Scientist: What is the target, and where on it does the binder sit?

Colleague: It is the epsilon chain of ATP synthase from Petrotogaceae, a bacterial family; this chain is part of the enzyme's rotor. The site has three parts. One is a strand and loop running from Val7 to Gly11. The second is a sheet surface around Val40, Gly65, Ile66, Glu68 and Val77. The third is a helix carrying Phe110, Ile113, Lys114 and Lys121. So it is greasy in the middle, with charges at the edges.

Scientist: Here are the sequences we start from.
Target: MFKFKVVTPEGVKYEEDVQYVEFKTKEGSMGTLTQRLPIVTSLRIAPVSIKKADNSVESFAIHGGILEMTGEEMTIVTTAAERSEDIDVEAARKAMESAQEQIKATEDQFKKIKLQTRIEKNLLRVNMSKRK
Starting binder, 90 residues: MIIIEIKIRAFRRWLKLVAPVLKKYSKEELIGAIIIIVIDFLNDYFDDDKELEKIIKQLLKEVKKVFPELDEKDLEEIKNTLRKYFNISQ

This is the structural model for those sequences.
């Protein structure tokens, strides 16, 4: 059992005692255990799943960021996170479609990066809501 | 602008919340983590590149306040990486 926290610019969004966390990193590795990783690692825009103390499983849409484990506490530092059951799938689909249309008309590299990221984030949100 | 100042304030709060986590890192790891944090914040909190260079400068001021162990060479490395990532001329 260890503490799991998700921290956004709005504050500590989630805090729970967990048995393990499953996540994906930008290096392509996948963490699946209650192991102590005394490192910082970058997170992909991807699901993070937790197994809580009561054996229930919960999934979060994590919009990238950093994962750190200090042996007794795992902290995800991200700009946004949502529980899978809290995702507004219609809003996510509309945001994804809008970004897909806008990227066709955009030559500006900064806007392209932002729109590509927006597409990826909302695709995650749509895919996670399909999983129930 | 007041909107930019509100966003810089949110960034400061975020940094203060995560500083205990990040202060355990080596300088190299800290620089990498800060780059990730700033990229994600810029992607989510700013819609265009107007004054992006100025905004980056302001964000790095907040970083220096929280992590004084970062010297000017370190901050310049972070700044140049951000400029390259966002393809900012200059």
């Amino acid at each position: 059992m260890f503490k799991f926290k998700v921290v956004t610019p709005e504050g500590v969004k989630y805090e729970e005692d967990v048995q393990y966390v499953e996540f994906k990193t930008k290096e392509g590795s996948m963490g699946t255990l209650t192991q102590r990783l005394p490192i910082v690692t970058s997170l992909r825009i991807a699901p993070v799943s937790i197994k809580k103390a009561d054996n229930s499983v919960e999934s979060f849409a994590i919009h990238g960021g950093i994962l750190e484990m200090t042996g007794e506490e795992m902290t995800i530092v991200t700009t946004a996170a949502e529980r899978s059951e809290d995702i507004d799938v219609e809003a996510a689909r509309k945001a994804m479609e809008s970004a897909q249309e806008q990227i066709k008309a955009t030559e500006d590299q900064f806007k392209k990066i932002k729109l590509q990221t927006r597409i990826e984030k909302n695709l995650l949100r749509v895919n996670m809501s399909k999983r129930k | 602008m007041i909107i930019i100042e509100i966003k810089i304030r949110a960034f400061r709060r975020w940094l203060k919340l995560v500083a205990p986590v990040l202060k355990k890192y080596s300088k190299e790891e800290l620089i990498g983590a800060i780059i990730i944090i700033v990229i994600d914040f810029l992607n989510d909190y700013f819609d265009d590149d107007k004054e992006l260079e100025k905004i980056i400068k302001q964000l790095l001021k907040e970083v220096k306040k929280v992590f004084p162990e970062l010297d000017e060479k370190d901050l310049e490395e972070i700044k140049n990486t951000l400029r390259k990532y966002f393809n900012i001329s200059q």

Colleague: Its first two helices cover the strands, while the loop after helix 2 and the C-terminal end meet the target's helix. Nothing here is measured: the structures are modelled, and each binding change is read from how a structure prediction model scores that variant's interface.

Scientist: First mutant: aspartate 48 to phenylalanine. Asp48 is in the binder's loop after helix 2 and only grazes target Phe110.

Colleague: Predicted binding is unchanged, so the starting design remains the running best. Phe48 makes only slight contact with target Lys114. The new ring probably finds too little surface here to matter.

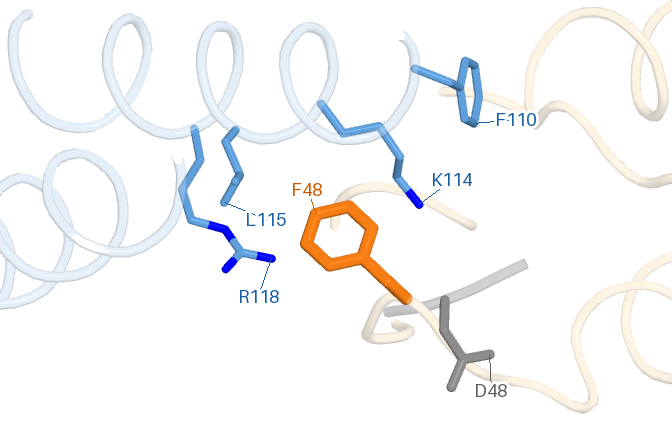
Aspartate 48 to phenylalanine, with the old side chain in gray, the new one in orange, and target Phe110, Lys114, Leu115 and Arg118 in blue. The close-ups each come from a single predicted structure, whose polar contacts are dashed; the text counts only contacts that most of the models share.

Scientist: Next, asparagine 87 to serine. Asn87 is in the binder's C-terminal tail, resting against target Gln109.

Colleague: The change is predicted to be harmless, and the running best stays. Ser87 is smaller and has only a marginal contact with Gln109, which suggests the original contact contributes little.

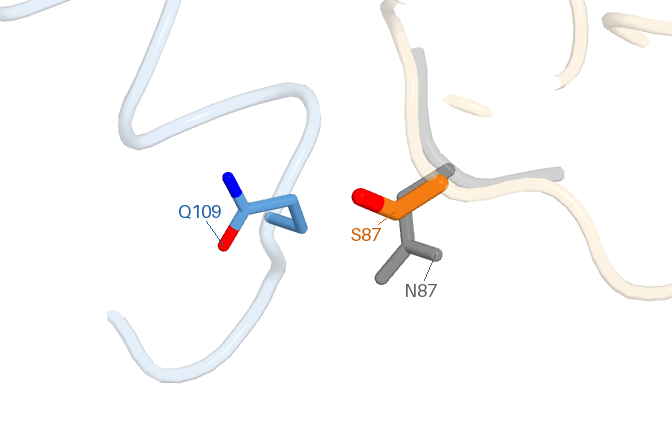
Asparagine 87 to serine, shown with target Gln109.

Scientist: Now aspartate 40 to leucine. Asp40 is in the binder's helix 2, and its side chain hydrogen-bonds to the backbone of target Gly65.

Colleague: This mutant is predicted to bind much more tightly, and it becomes the running best. The hydrogen bond is gone; Leu40 lies against target Gly64 and Gly65 instead. A likely reason is that a greasy side chain suits this patch better than a charged one, even at the price of a hydrogen bond.

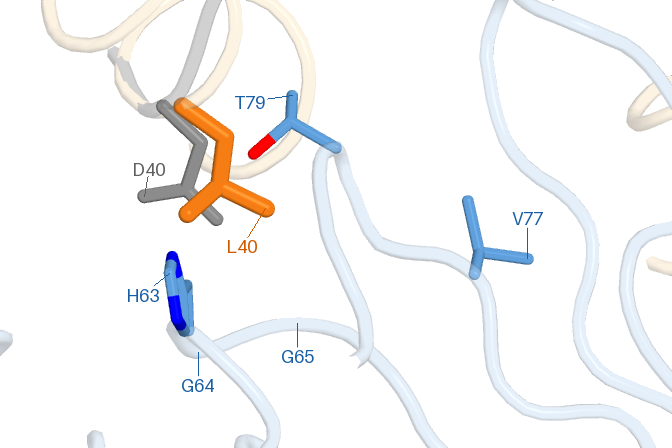
Aspartate 40 to leucine, shown with target His63, Gly64, Gly65, Val77 and Thr79.

Scientist: Then a double mutant: tyrosine 25 to alanine and aspartate 48 to asparagine. Tyr25, in the loop after helix 1, touches target Val40 and Glu68 and hydrogen-bonds to Glu68. Asp48 barely reaches target Lys114.

Colleague: The predicted effect is positive, and the pair is carried forward as the running best. Ala25 and Asn48 themselves touch very little. Around them, though, binder Leu22 now meets target Val40, Ala33 meets Ile66, and Val21 trades Thr75 for Thr70. Perhaps the smaller Ala25 lets these greasy neighbors settle closer, but the two changes came together, so neither can claim the gain.

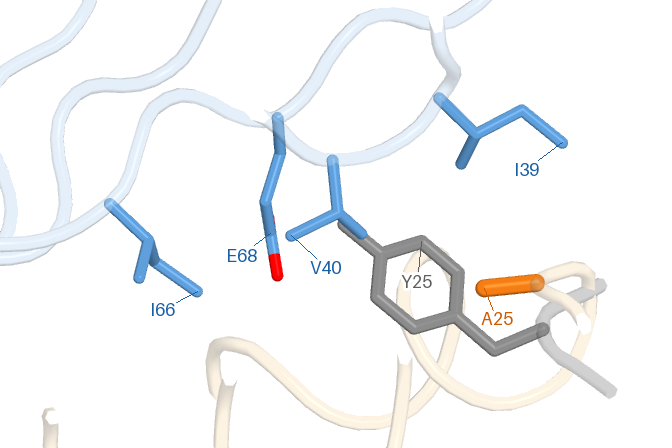
Tyrosine 25 to alanine, shown with target Ile39, Val40, Ile66 and Glu68.

Scientist: Another pair: leucine 17 to arginine and alanine 25 to arginine. Leu17, in helix 1, packs against target Val7 and Gly11; Ala25 only brushes Ile39 and Val40.

Colleague: It is predicted to bind more weakly, so the running best stays. Yet the contacts look richer. Arg25 forms a salt bridge with target Glu68, hydrogen-bonds to the backbone of Met69 and touches Pro38 and Val40, while Arg17 still reaches Val7 and Gly11. One loss is binder Leu22's contact with Val40. The pair doesn't show which arginine is to blame.

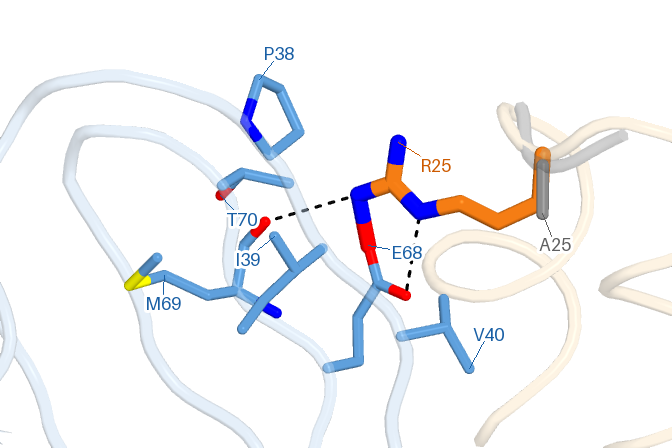
Alanine 25 to arginine, shown with target Pro38, Ile39, Val40, Glu68, Met69 and Thr70.

Scientist: Leucine 17 to arginine again, now with glutamate 29 to glutamine. Glu29, at helix 2, barely meets target Pro38 and Val40.

Colleague: Predicted binding is unchanged, and the running best is kept. Arg17 lies along target Val7 and Val12, and Gln29 stays as marginal as Glu29 was. Arginine's long carbon chain may stand in for leucine's greasy contact.

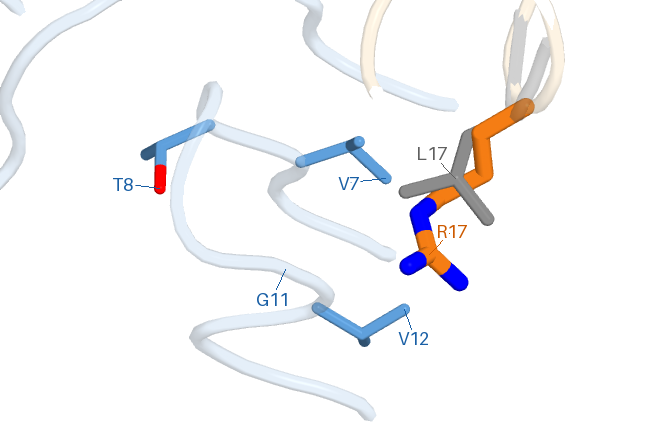
Leucine 17 to arginine, shown with target Val7, Thr8, Gly11 and Val12.

Scientist: Phenylalanine 86 to leucine? Phe86 is in the binder's last helix, against target Phe110 and Ile113.

Colleague: No real change is predicted, and the running best holds. Leu86 keeps Phe110 but loses Ile113. Both side chains are greasy, which is probably what counts here.

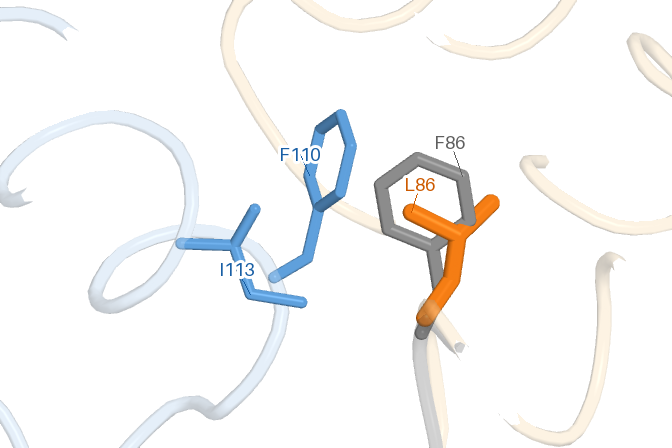
Phenylalanine 86 to leucine, shown with target Phe110 and Ile113.

Scientist: Aspartate 49 to arginine looks tempting. Asp49, in the loop after helix 2, packs on target Phe110 but sits near Asp108, a like charge.

Colleague: Even so, the change is predicted to be neutral, and it isn't carried forward. Arg49 makes a salt bridge with target Asp108 and still covers Phe110, and binder Asp47 gains a salt bridge with Lys114. The contacts don't explain why this brings no gain; salt bridges at an exposed edge are often worth little.

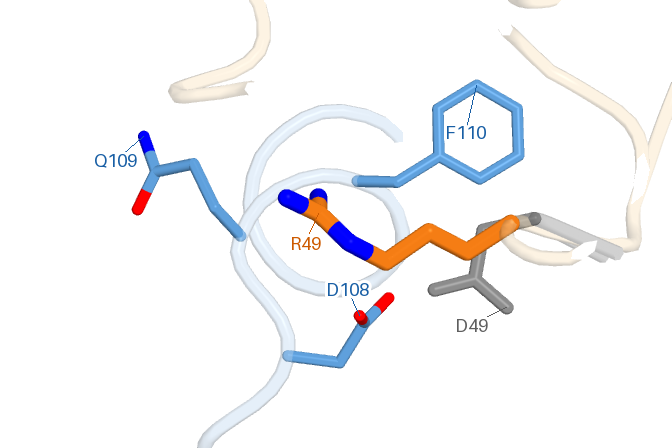
Aspartate 49 to arginine, shown with target Asp108, Gln109 and Phe110.

Scientist: Alanine 10 to leucine. Ala10 is in helix 1 and hardly touches target Pro9.

Colleague: Predicted binding stays level, and so does the running best. Leu10 does pack against Pro9, but one more greasy contact at this spot seems to add nothing.

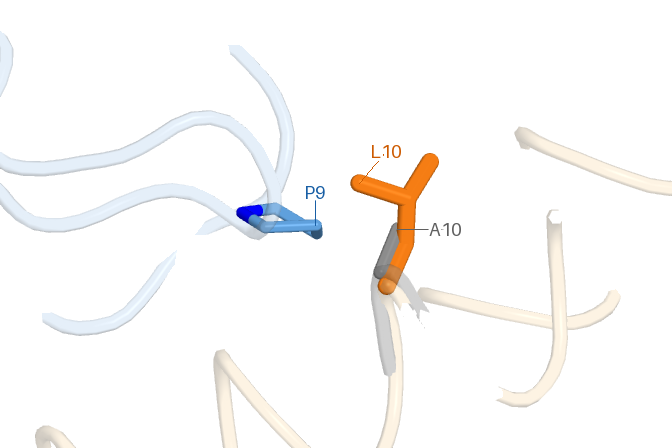
Alanine 10 to leucine, shown with target Pro9.

Scientist: Tryptophan 14 to phenylalanine, with tyrosine 85 to glutamine. Trp14, in helix 1, covers target Val7, Thr8, Pro9, Val77, Thr78 and Thr79, and its side chain hydrogen-bonds to the backbone of Val7. Tyr85, in the last helix, packs on Ile113.

Colleague: The pair is predicted to be harmful, and the running best stays. Phe14 keeps Val7, Thr8, Pro9 and Val77 but loses both threonines and the hydrogen bond, which its side chain cannot make. Gln85 barely touches target Ile113. Either loss could matter, and this mutant doesn't separate them.

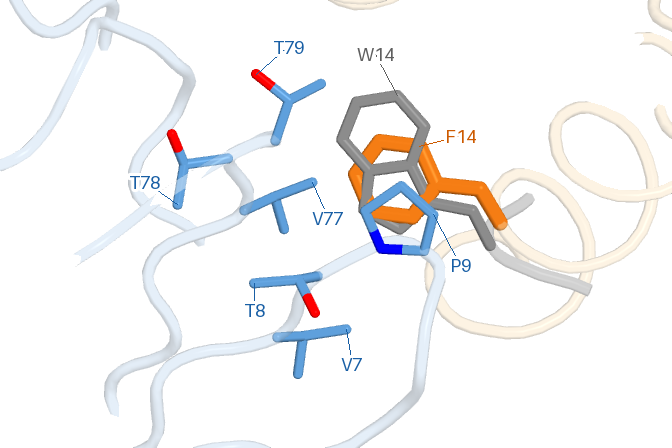
Tryptophan 14 to phenylalanine, shown with target Val7, Thr8, Pro9, Val77, Thr78 and Thr79.

Scientist: Isoleucine 36 to tyrosine, with phenylalanine 46 to asparagine. Ile36, in helix 2, packs on target Ser42, Gly65 and Ile66. Phe46, in the following loop, hydrogen-bonds to Lys114 through its backbone.

Colleague: Predicted binding is reduced, so neither change is kept. Tyr36 holds the old contacts and adds a hydrogen bond to the backbone of target Leu43; Asn46 keeps its backbone bond and touches Phe110. But binder Ala33 loses Ile66 and Ile37 loses Val77. The bulkier Tyr36 may disturb its greasy neighbors, though Asn46 could share the blame.

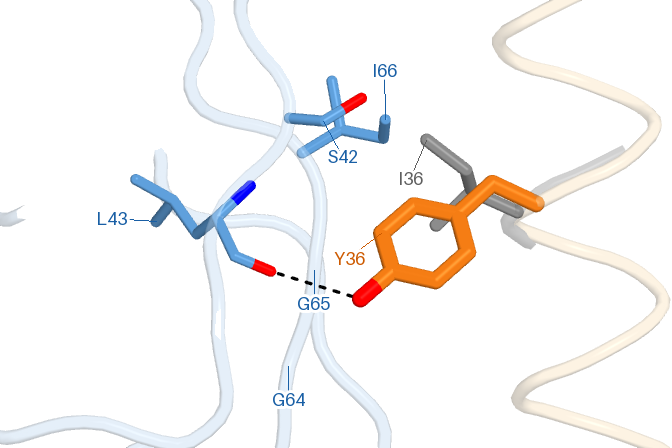
Isoleucine 36 to tyrosine, shown with target Ser42, Leu43, Gly64, Gly65 and Ile66.

Scientist: Tryptophan 14 to tyrosine, with leucine 17 to glutamine. The old pair covers target Val7 through Gly11, and Trp14 also reaches Val77 to Thr79.

Colleague: This one is predicted to bind much more weakly, and the running best stays. Tyr14 hydrogen-bonds to the backbone of target Thr78 but no longer packs on Val7, and Gln17 only grazes Val7, Thr8 and Gly11. With both side chains changed, Val7 loses most of its greasy cover, a plausible reason for the large drop.

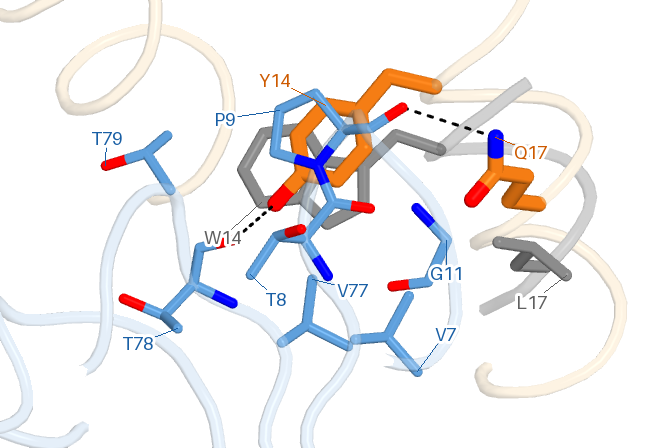
Tryptophan 14 to tyrosine and leucine 17 to glutamine, shown with target Val7, Thr8, Pro9, Gly11, Val77, Thr78 and Thr79.

Scientist: Asparagine 87 to glycine, which removes the side chain that rests on target Gln109?

Colleague: It is predicted to be harmless, and the running best is unaltered. Gly87 has only a faint contact with Gln109, so this position again appears to carry little.

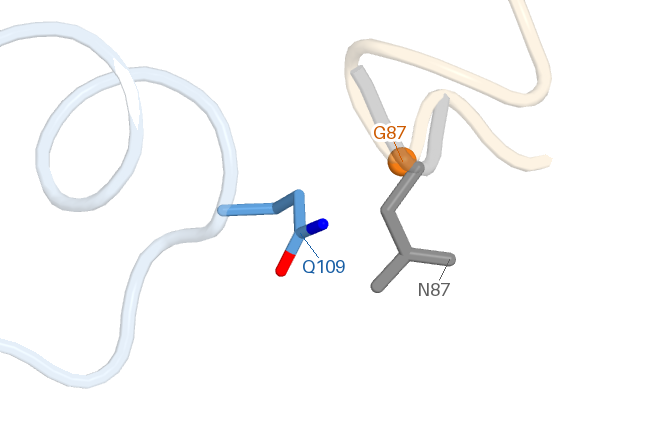
Asparagine 87 to glycine, shown with target Gln109.

Scientist: Alanine 25 to arginine by itself, from an alanine that just brushes target Ile39 and Val40?

Colleague: The predicted effect is negative, and Ala25 stays. Arg25 gains a salt bridge with target Glu68 and packs on Pro38, Ile39 and Val40. Meanwhile binder Val21 loses Thr70, Leu22 loses Val40 and Ala33 loses Ile66. The long charged side chain probably costs more in greasy packing than its salt bridge returns.

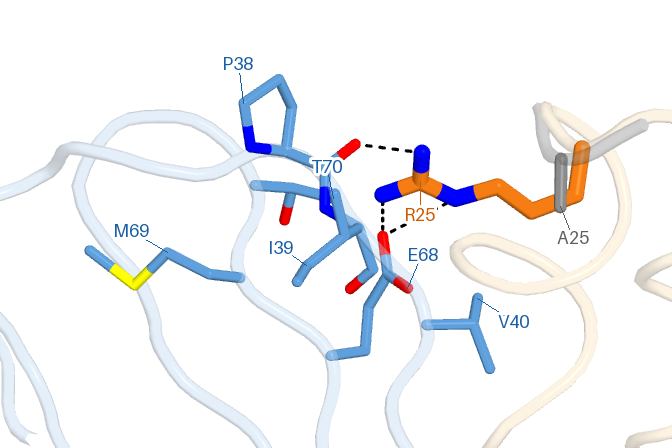
Alanine 25 to arginine as a single change, shown with target Pro38, Ile39, Val40, Glu68, Met69 and Thr70.

Scientist: Aspartate 44 to glutamate, with aspartate 49 to asparagine. Asp44, in helix 2, hydrogen-bonds to target Thr79 and forms a salt bridge with Lys121. Asp49 packs on Phe110 near Asp108.

Colleague: The two together leave predicted binding about where it was, and the running best stays. Glu44 keeps the salt bridge and its packing on Thr79 but not the hydrogen bond. Asn49 hydrogen-bonds to target Asp108. Keeping the negative charge opposite Lys121 may be why the swap is tolerated.

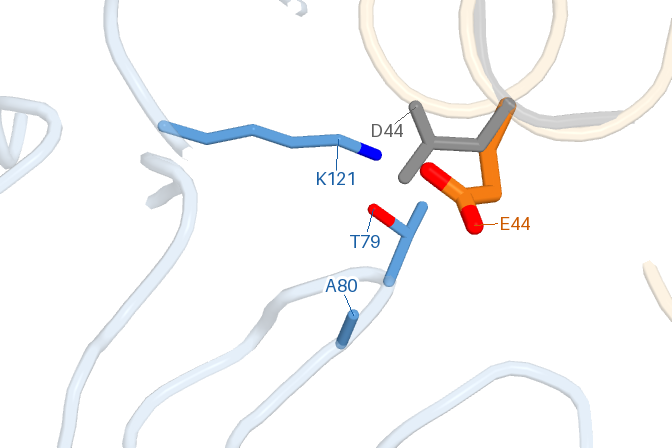
Aspartate 44 to glutamate, shown with target Thr79, Ala80 and Lys121.

Scientist: Leucine 17 to arginine alone, giving up leucine's packing on target Val7 and Gly11?

Colleague: No difference is predicted, and Leu17 is retained. Arg17 packs on target Val7 and Val12, so its carbon chain probably still covers the strand.

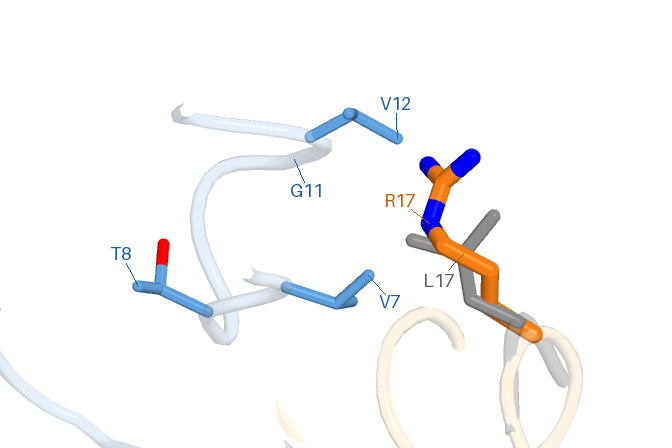
Leucine 17 to arginine as a single change, shown with target Val7, Thr8, Gly11 and Val12.

Scientist: Alanine 33 to methionine. Ala33 is in helix 2, against target Ile66.

Colleague: It is predicted to bind more weakly, and Ala33 stays. Met33 touches both Val40 and Ile66, but binder Val21 loses Thr70, Leu22 loses Val40 and Ile36 loses Ser42. The larger side chain likely crowds a spot that is already well packed.

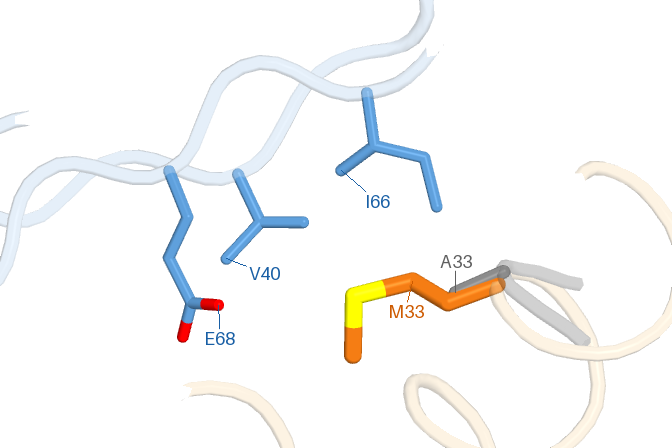
Alanine 33 to methionine, shown with target Val40, Ile66 and Glu68.

Scientist: And aspartate 49 to asparagine alone, which removes the like charge near target Asp108?

Colleague: Predicted binding is unchanged, so Asp49 remains. Asn49 hydrogen-bonds to Asp108 and still packs on Phe110, yet easing that repulsion seems to be worth little.

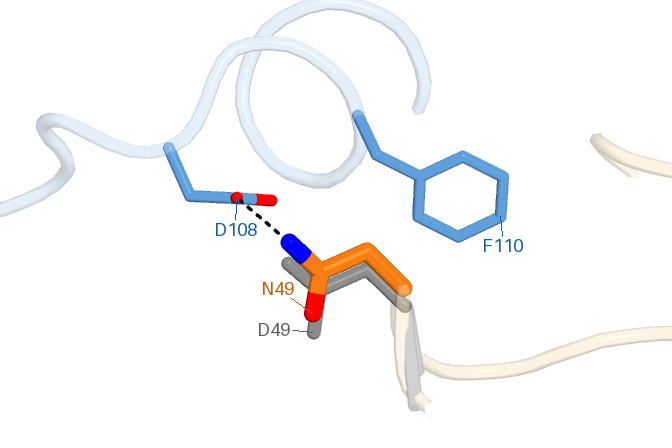
Aspartate 49 to asparagine, shown with target Asp108 and Phe110.

Scientist: So which design ends up best?

Colleague: The one carrying leucine 40, alanine 25 and asparagine 48. It is predicted to bind far more tightly than the start, though whether it truly binds is unknown.
Final binder: MIIIEIKIRAFRRWLKLVAPVLKKASKEELIGAIIIIVILFLNDYFDNDKELEKIIKQLLKEVKKVFPELDEKDLEEIKNTLRKYFNISQ

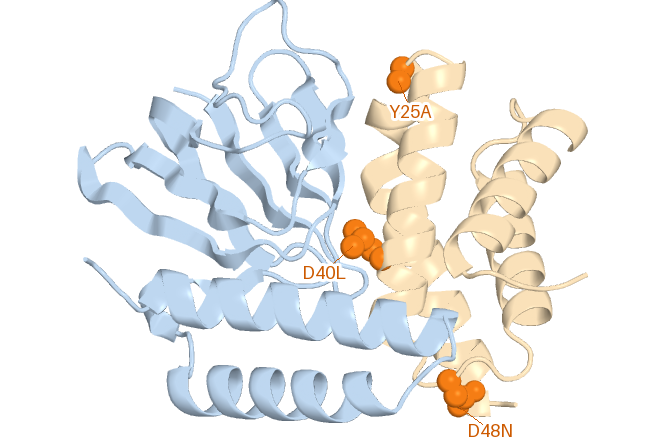
The whole final complex, with the target in pale blue, the binder in pale orange, and the side chains that differ from the start as orange spheres.

Scientist: What does this target want from a binder, then?

Colleague: The predictions favor a close-fitting greasy face over the strands. At position 40, leucine beside target Gly64 and Gly65 is clearly preferred to aspartate. At 33, alanine is preferred to methionine, and at 25, alanine to arginine; small side chains there leave room for Val21 and Leu22 to pack. Keep isoleucine at 36, though the evidence against tyrosine comes from a pair.

Tryptophan 14 looks like an anchor over target Val7 and Val77 to Thr79. Both replacements went with weaker predictions, but each had a partner change. Position 17 accepts leucine or arginine; glutamine is doubtful, as it was tried only alongside a change at 14.

On the target's helix, a greasy residue at 86 suits Phe110, and an acid at 44 suits Lys121. Positions 49 and 87 are tolerant, so they are poor places to look for gains.

Above all, avoid buying a new salt bridge or hydrogen bond with lost packing: arginine 25 gains a bond to target Glu68 and is still predicted to bind more weakly.